Interviewer: The target is a DRTGG domain-containing protein from Eubacteriales, possibly just one domain of it: MTNLELEGLGFVPAGPVPEHEVTGGFCCDLLSWAMSRCTEGKVWFTVMGNINTVAVASLADAAAVVLCQEATWMPDALERAAQQGVALFTTDLPAYEAALVLARRLGQL

The starting design is an antibody Fv: VH: QVQLLQSGAELVRPGASVTLSCKASGYTSTDFEFHWVKQTPVRGLDWIGAFETYSGATASNQKVKGRAILTADKSSSTAYMELRSLTSEDSAVYYCTRWDAFEGLHVWGTGTTVTVSS VL: DVLMTQTPLSLPVSLGGQASISCRSSQSLSKSISNRVLEWYLQKPGQSPKLLIYKASNRFSGVPDRFSGSGSGTDFTLKISRVETEDLGVYYCFQSAGSPHTFGGGTKLEIK

Predicted complex (target, then binder):
């Protein structure tokens, strides 16, 4: 699947969605750990809506970042994501529940 | 320009606790990841742990797990490390540092010397 | 823990000479991970550590081009051409690929 299908799963785009293959899900709320453990094509579920989250996602070549639990993206993060081609989304779901939605779509459940 | 101002030197007895502070200034957001690093002449630099101010998430070196408590106060832009049950092995200089996704640990405080002596 | 072994522990050099410092990890790091999570720091006498190299080979802003980093997997090298007096101090490698994050034991660069 690609990240273009994430809207159909109920994840709301927060800007342009440059197409990227999805390789799996990833959950992390500590940026330095995400930097070393997020890999290409991951959909990253987090509550950290700042510019550094976007930087990590760009460097890791993540397929998307989904901001969970009604958290909001900072304006500078949205601008940087558009510049660097990082797809951002939001959801009202907690990270675990959001990850399960993706895992079901990927046939991992 | 981001600066990290650390609390002053500490002289403490074995078995006591100490709380070190690290105030960040000169940045536009309080949402940063702070790391703590211990330094001794024998062992050099030892990573202690990290605290993410946005999420409240923390990680710590297993050597200090349960004794090192990392927190922050976003309103004062201050990170804290409490070390409990001190021994002479805890005598060291302790640095706070701020992590950045592109350039790692590029902002460092000046260090706080902790001396554990009876 | 990922052990970072630095050699040598002490490195005397002549002014204007070349220095080479080795850092070896106890576990193989992937090329992409090692490139993102391996750094070199210099601590000059009486100062806090300062970043020299990030992502294994990228010089931090203001670091002279006589410093170069290389390596992947388990083996990483910092080279300093034309050593100057301001280069004296202790050099540390650092990895954040594993938990805990770990520093090498340090290499003291000194003039012969």
């Amino acid at each position: 699947m690609t990240n273009l299908e994430l809207e159909g799963l109920g994840f709301v785009p927060a800007g342009p969605v440059p197409e990227h293959e999805v390789t799996g899900g990833f959950c992390c709320d500590l940026l330095s750990w995400a930097m070393s453990r997020c890999t290409e094509g991951k959909v990253w579920f987090t509550v950290m809506g700042n510019i550094n989250t976007v930087a990590v996602a760009s460097l890791a070549d993540a397929a998307a970042v989904v901001l969970c639990q009604e958290a909001t993206w900072m304006p500078d993060a949205l601008e940087r994501a558009a510049q660097q081609g990082v797809a951002l989304f939001t959801t009202d779901l907690p990270a675990y529940e959001a990850a399960l939605v993706l895992a079901r779509r990927l046939g991992q459940l | 320009q981001v600066q990290l101002l650390q609390s002053g030197a500490e002289l403490v007895r074995p078995g006591a606790s100490v709380t070190l502070s690290c105030k960040a200034s000169g940045y536009t957001s309080t949402d940063f990841e702070f790391h703590w690093v211990k330094q001794t002449p024998v062992r050099g630099l030892d990573w202690i742990g990290a605290f993410e101010t946005y999420s409240g998430a923390t990680a710590s070196n297993q050597k200090v797990k349960g004794r090192a408590i990392l927190t922050a106060d976003k309103s004062s832009s201050t990170a804290y490390m409490e070390l409990r049950s001190l021994t002479s092995e805890d005598s060291a200089v302790y640095y706070c540092t701020r992590w950045d996704a592109f350039e790692g640990l590029h902002v460092w405080g000046t260090g706080t010397t902790v001396t554990v002596s009876s | 823990d990922v052990l970072m072994t630095q050699t040598p522990l002490s490195l005397p050099v002549s002014l204007g000479g070349q220095a080479s410092i080795s850092c070896r990890s106890s576990q193989s790091l992937s090329k992409s991970i090692s490139n993102r999570v391996l750094e070199w720091y210099l601590q000059k006498p009486g100062q806090s550590p300062k970043l020299l190299i990030y992502k294994a080979s990228n010089r931090f802003s203001g670091v002279p081009d006589r410093f170069s980093g290389s390596g992947s997997g388990t083996d990483f090298t910092l080279k300093i051409s034309r050593v100057e007096t301001e280069d004296l101090g202790v050099y540390y490698c650092f990895q954040s690929a594993g938990s805990p994050h770990t520093f090498g034991g340090g290499t003291k660069l000194e003039i012969k």

How does it sit?

Designer: The structures and effects here all come from computation, not from experiment. Numbering is sequential along each chain; binder residues are marked VH or VL, and unmarked ones are the target's.

The Fv covers the helix running from Leu31 to Arg37. VH Glu33 hydrogen-bonds to Ser32 and the backbone of Leu31 and Ser32, while VH Trp99 lies against Leu31, Ser32 and Met35. CDR-H2 covers the loops around Asp29 and Met48, and VH Phe102 reaches Ala55 and Leu59 on another helix. VL Arg36 meets Met35, and the VL Ser96 backbone bonds to Ser36.

Interviewer: Take VL p.Ile33Tyr as a first step. Is it worth making?

Designer: Not for binding; no change is expected. The isoleucine grazes Ser36, and the tyrosine only grazes Met35, so the larger ring seems to find little to rest on. The starting design remains the parent, the best so far, on which the next step builds.

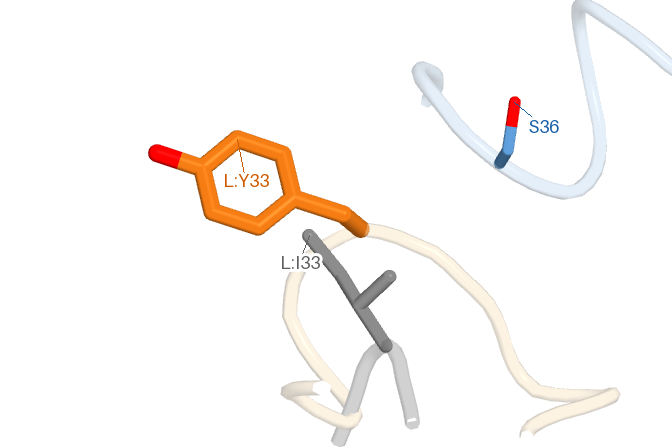
VL p.Ile33Tyr near Ser36, with the old side chain gray, the new one orange and target residues blue. In every panel, a dashed line is a polar contact in that particular model; a bond that most other predictions lack is treated as absent in the text.

Interviewer: Does VL p.His101Phe improve binding, or is it a liability?

Designer: It improves predicted binding. Histidine hardly reaches Ser32 and Trp33, whereas phenylalanine packs against both. A slightly larger, nonpolar ring probably suits the tryptophan's aromatic surface better. This becomes the parent.

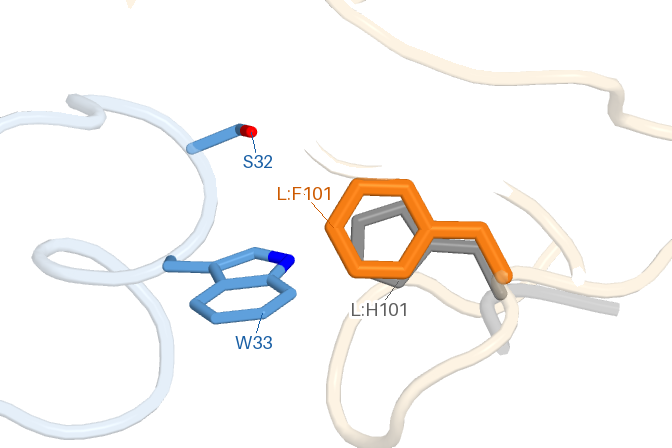
VL p.His101Phe beside Ser32 and Trp33.

Interviewer: Do VH p.Trp99His, VH p.Ala101Trp and VL p.Phe101Trp leave the target more firmly bound?

Designer: No, much less firmly, by prediction. No reliable pose emerges, so the new contacts are unknown. Histidine shrinks the ring covering Leu31, Ser32 and Met35, while the tryptophans add bulk near Ala55 and Trp33. A gap or crowding could be responsible. The parent stays.

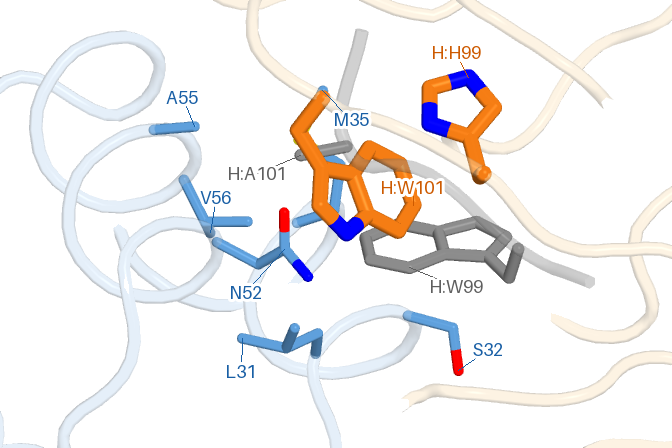
VH p.Ala101Trp and VH p.Trp99His with Leu31, Ser32, Met35, Asn52, Ala55 and Val56.

Interviewer: Are VH p.Asp31Tyr, VH p.Glu52Tyr and VH p.Ala101Asn favourable together?

Designer: No, they're predicted to be strongly unfavourable, and are dropped. In the parent, VH Asp31 brushes Asn50, VH Glu52 rests on Met48, and VH Ala101 sits lightly by Met35 and the Asn52 helix. Every replacement is larger, so crowding is plausible, but the variant can't be placed with confidence.

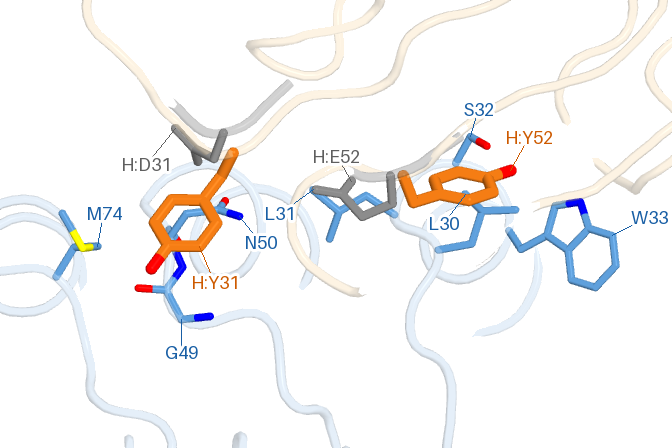
VH p.Glu52Tyr and VH p.Asp31Tyr, laid onto the parent's pose, near Leu30 to Trp33, Gly49 and Asn50.

Interviewer: After VH p.Ala57Trp, VH p.Ala101Phe and VL p.Arg36Leu, how does the binder compare with the parent?

Designer: It's predicted to bind worse, so the parent stands. The tryptophan extends from Asp29 to Cys28 and Leu30, and the phenylalanine packs against Met35 and the Asn52 helix. However, the leucine keeps Leu59 without arginine's contact with Met35, and VH Tyr54 shifts off Met48, Gly49 and Asn50. Added packing in one place may cost fit elsewhere.

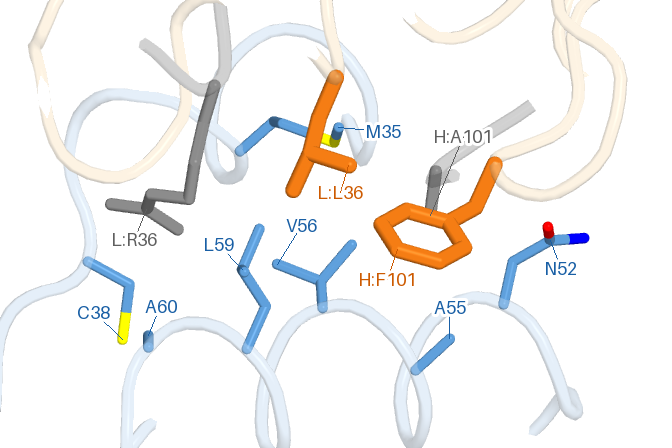
VH p.Ala101Phe and VL p.Arg36Leu with Met35, Asn52, Ala55, Val56 and Leu59.

Interviewer: Would VH p.Ser55Asn, VH p.Trp99Phe and VL p.Ser99Glu be worth it?

Designer: Probably not; predicted binding falls sharply, with no dependable pose. The replacements alter the serine that bonds to the Asp29 backbone, shrink the ring over Leu31 and Met35, and put a charge where VL Ser99 meets Trp33. Any could hurt, and none is kept.

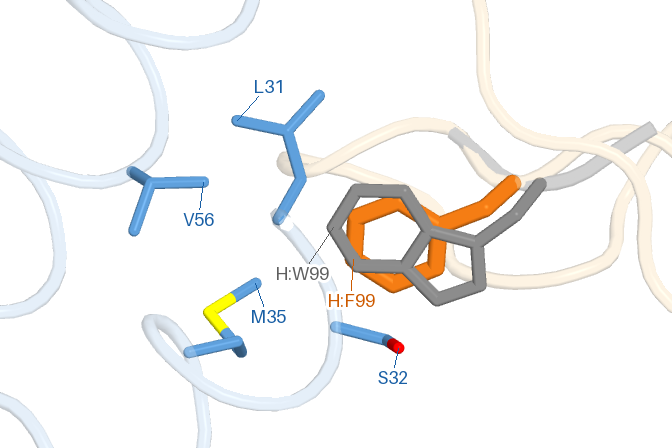
VH p.Trp99Phe with Leu31, Ser32, Met35 and Val56.

Interviewer: Do VH p.Glu33Pro, VL p.Ser32Asp and VL p.Phe101Met help, or are they a liability?

Designer: They're a predicted liability, and the parent is unchanged. Proline touches Leu30 and Leu31 but can't make glutamate's hydrogen bonds. Those likely matter because backbone NH groups at the start of a helix need acceptors. Methionine keeps Ser32 but loses Trp33, and the aspartate merely skims Thr39. A new bond from VH His35 to Ser32 apparently doesn't compensate.

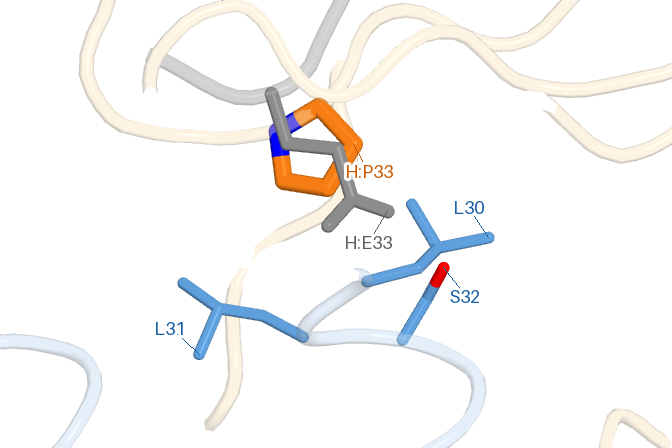
VH p.Glu33Pro beside Leu30, Leu31 and Ser32.

Interviewer: I'm curious whether VL p.Ser99Asn gives a firmer hold.

Designer: No, the modelled hold is about as firm. Both small polar residues lie against Trp33. The backbone bond to Ser36 passes from VL Ser96 to VL Ala97, and VH Tyr54 loses contact with Asn50 and Thr72. With no net benefit, the serine stays.

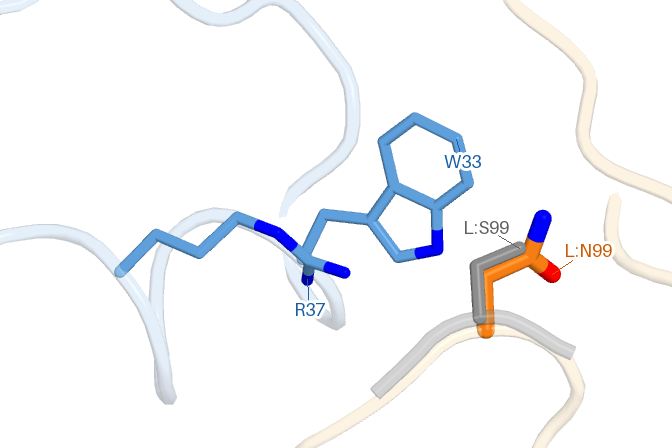
VL p.Ser99Asn beside Trp33 and Arg37.

Interviewer: Could you say whether VH p.Asp100Thr, VL p.Ala56Leu and VL p.Ser96Gly are favourable?

Designer: Yes, predicted binding rises greatly, making this the new parent. Their own contacts hardly change: threonine brushes Asn52 as aspartate does, VL position 56 stays clear of the target, and glycine keeps the backbone bond to Ser36. Nearby, though, VH Ala101 now packs on Asn52 and bonds to it through its backbone, and VH Phe102 trades Leu59 for Ile51. CDR-H3 seems to settle better, though no single replacement can be credited.

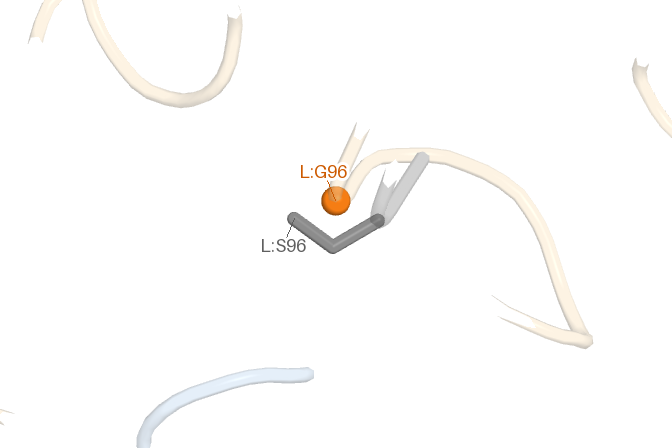
VL p.Ser96Gly, with no target residue close enough to be drawn.

Interviewer: How does the binder compare following VH p.Tyr54Lys, VH p.Thr58Leu and VH p.Glu103Tyr?

Designer: It's expected to bind better, and all three carry forward. Tyrosine at VH 54 spans Val47 to Asn50 and bonds to the Gly49 backbone; lysine keeps only Met48. The leucine just reaches Leu30, which VH Ala57 now packs against, and VH position 103 has no steady contact either way. Removing an acid and adding a base might suit this acidic target, but the contacts don't explain the gain.

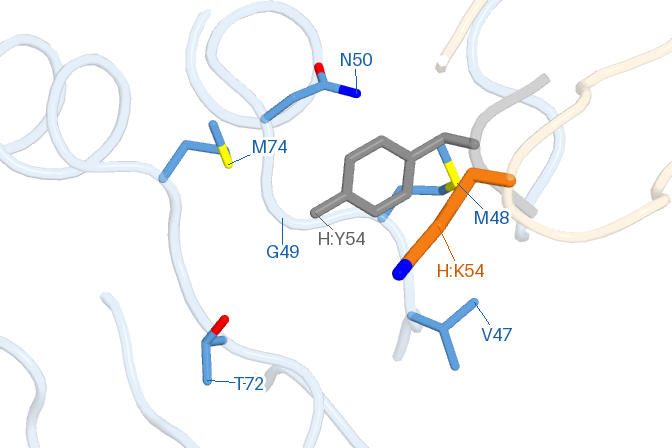
VH p.Tyr54Lys with Val47, Met48, Gly49 and Asn50.

Interviewer: Is VL p.Lys31Glu worth making?

Designer: Not for binding, which is predicted to stay about level. Neither residue keeps contact with the target, which probably explains why even a charge reversal matters little. The lysine remains.

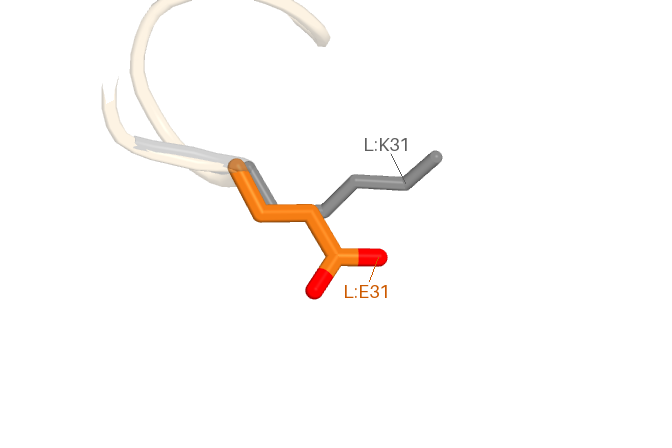
VL p.Lys31Glu, with no target residue near enough to be shown.

Interviewer: Do VH p.Leu58Ser, VH p.Phe102Tyr and VL p.Arg36Lys improve binding or harm it?

Designer: They harm predicted binding and aren't adopted. Phenylalanine nestles among Ile51, Asn52, Ala55 and Arg80, whereas tyrosine rests on Leu59 instead, perhaps because its hydroxyl doesn't fit that site. Lysine loses arginine's contact with Ala60 and its bond to the Cys38 backbone. Serine skims Leu30 much as leucine does.

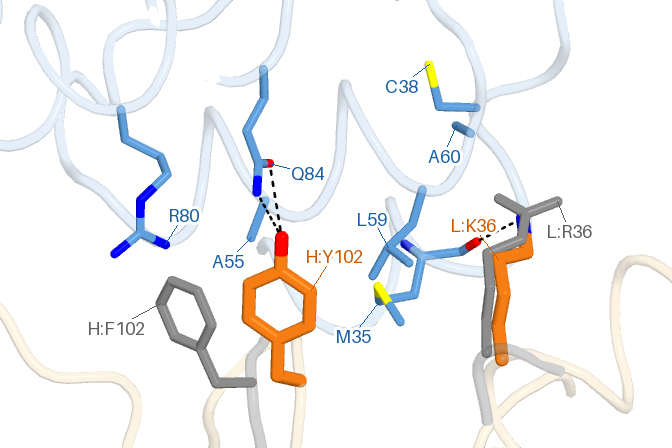
VL p.Arg36Lys and VH p.Phe102Tyr with Met35, Cys38, Ala55, Leu59, Ala60 and Arg80.

Interviewer: Is the target held more firmly with VH p.Glu33Tyr, VL p.Ala97Asn and VL p.Ser99Gln?

Designer: No, far less firmly in the prediction, and the pose is uncertain. A bulky ring replaces the carboxylate bonded to Leu31 and Ser32. The other replacements enlarge VL Ala97, whose backbone bonds to Ser36, and VL Ser99, close to Trp33 and Arg37. I suspect the lost glutamate, but it isn't isolated. The parent holds.

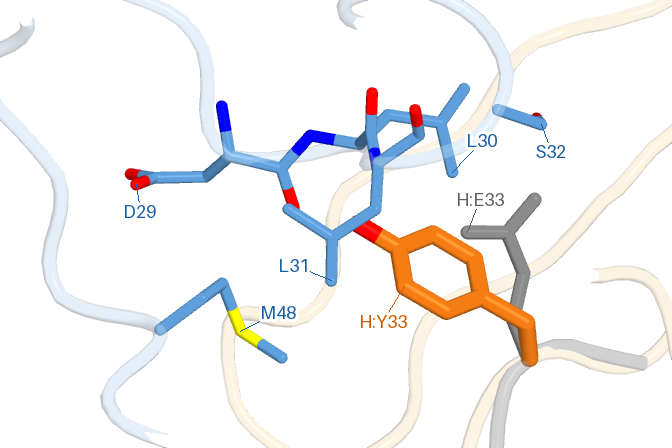
VH p.Glu33Tyr, laid onto the parent's pose, with Asp29 to Ser32 and Met48.

Interviewer: Are VH p.Ser55Glu, VH p.Thr100Asp and VH p.Phe102Thr a favourable set?

Designer: No, the computed effect is very unfavourable, so they're discarded. Glutamate gives up serine's bond to the Asp29 backbone and moves to Val47, possibly repelled by that aspartate. Threonine at VH 102 loses the target altogether, vacating the site by Ile51 and Ala55. The restored VH Asp100 still only brushes Asn52.

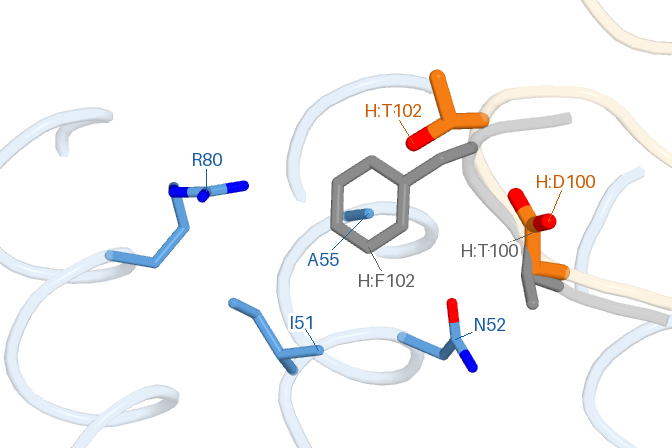
VH p.Phe102Thr and VH p.Thr100Asp with Ile51, Asn52, Ala55 and Arg80.

Interviewer: How does VL p.Arg36Lys alone compare with the parent?

Designer: It's predicted to bind comparably, and arginine stays. Lysine still bonds to the Met35 backbone and packs on Met35 and Leu59, so the lost Cys38 and Ala60 contacts look dispensable. That suggests the earlier loss with this replacement owes more to VH p.Phe102Tyr or VH p.Leu58Ser, and the contacts point to the tyrosine.

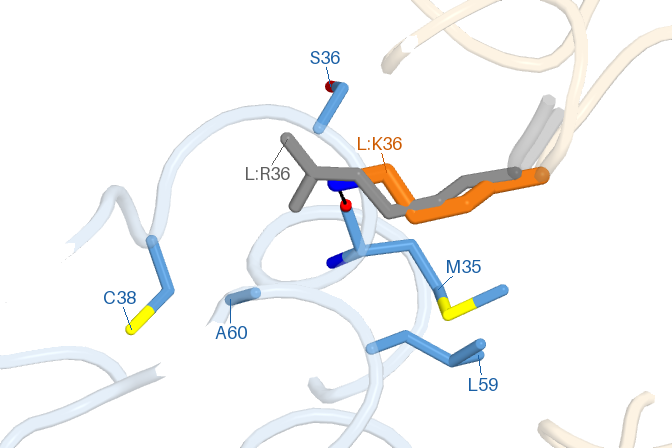
VL p.Arg36Lys with Met35, Ser36, Cys38, Leu59 and Ala60.

Interviewer: What about VH p.Trp99Asn, VL p.Arg36Met and VL p.Phe101Asn? Worth it?

Designer: Probably not; a steep fall in binding is predicted, and no trustworthy pose is found. The asparagines remove the rings covering Leu31, Ser32, Trp33 and Met35, and methionine can't donate arginine's hydrogen bonds. That plausibly strips away much of the grip on this helix. The parent is kept.

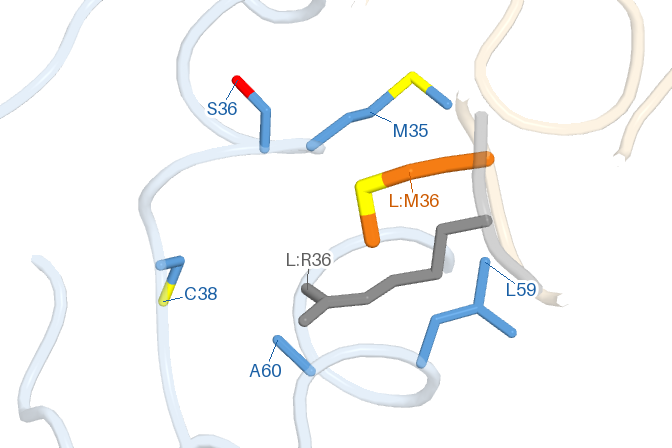
VL p.Arg36Met with Met35, Ser36, Cys38, Leu59 and Ala60.

Interviewer: Are VH p.Glu33Ser, VH p.Ala57Tyr and VH p.Trp99Tyr an improvement or a liability?

Designer: A severe liability, as modelled, so none is retained. The pose is unresolved, but serine is probably too short for glutamate's bonds to Leu31 and Ser32. One tyrosine offers less surface than VH Trp99, and the other adds bulk against Asp29 and Leu30.

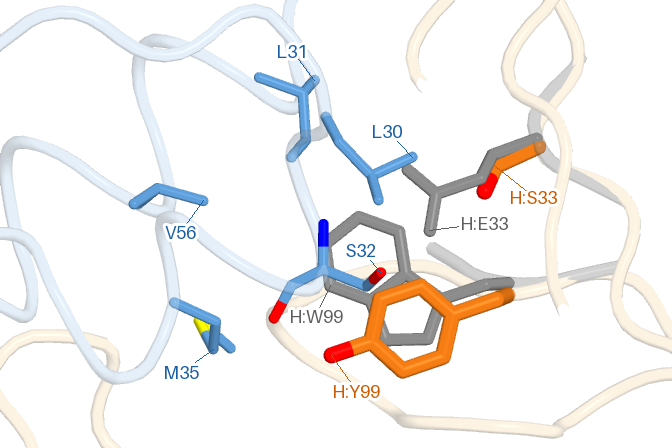
VH p.Glu33Ser and VH p.Trp99Tyr, laid onto the parent's pose, with Leu30, Leu31, Ser32 and Met35.

Interviewer: Would VH p.Ala57Pro, VH p.Phe102Leu and VL p.Gly96Gln bind the target more firmly?

Designer: No, predicted binding is much weaker, and the parent stays. Proline keeps alanine's contacts with Asp29 and Leu30, but nearby VH Ser55 loses its bond to Asp29, perhaps because the loop is constrained. Leucine at VH 102 makes no steady contact, suggesting that greasiness alone can't stand in for the ring. Glutamine, like glycine, only skirts Ser32 and Ser36.

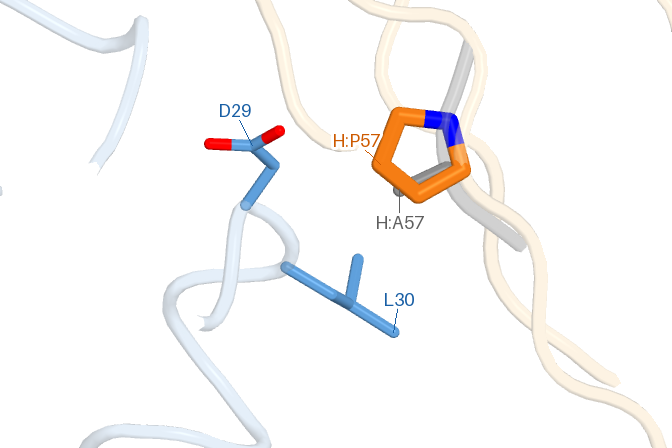
VH p.Ala57Pro beside Asp29 and Leu30.

Interviewer: Which design comes out best overall?

Designer: The current parent, which has a confidently modelled interface and is predicted to bind far better than the start. It carries VH p.Tyr54Lys, p.Thr58Leu, p.Asp100Thr and p.Glu103Tyr, with VL p.Ala56Leu, p.Ser96Gly and p.His101Phe.

Its sequence is: VH: QVQLLQSGAELVRPGASVTLSCKASGYTSTDFEFHWVKQTPVRGLDWIGAFETKSGALASNQKVKGRAILTADKSSSTAYMELRSLTSEDSAVYYCTRWTAFYGLHVWGTGTTVTVSS VL: DVLMTQTPLSLPVSLGGQASISCRSSQSLSKSISNRVLEWYLQKPGQSPKLLIYKLSNRFSGVPDRFSGSGSGTDFTLKISRVETEDLGVYYCFQGAGSPFTFGGGTKLEIK

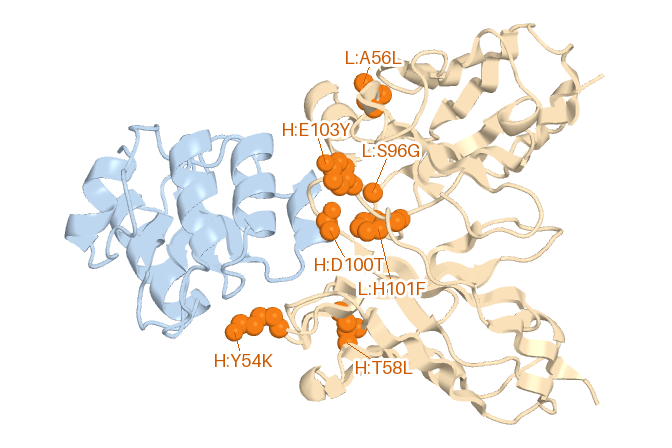
The final complex, with the target pale blue, the binder pale orange and side chains that differ from the start as orange spheres.

Interviewer: So what does this target want from a binder?

Designer: The predictions favour a close fit around the helix beginning at Leu31: glutamate at VH 33 to accept its hydrogen bonds, tryptophan at VH 99 over Leu31 and Met35, and phenylalanine at VL 101 against Trp33. VL 36 suits a long, basic side chain, arginine or lysine, that reaches the Met35 backbone. On the flanks, they favour phenylalanine at VH 102 by Ile51 and Ala55, alanine at VH 101 by Asn52, and small residues at VH 55 and 57 by Asp29.

They argue against replacing VH Glu33, Trp99 or Phe102, or adding bulk at VH 57 and 101, although those warnings all rest on combined replacements. The single replacements at VL 31, 33 and 99, around the rim, make little predicted difference.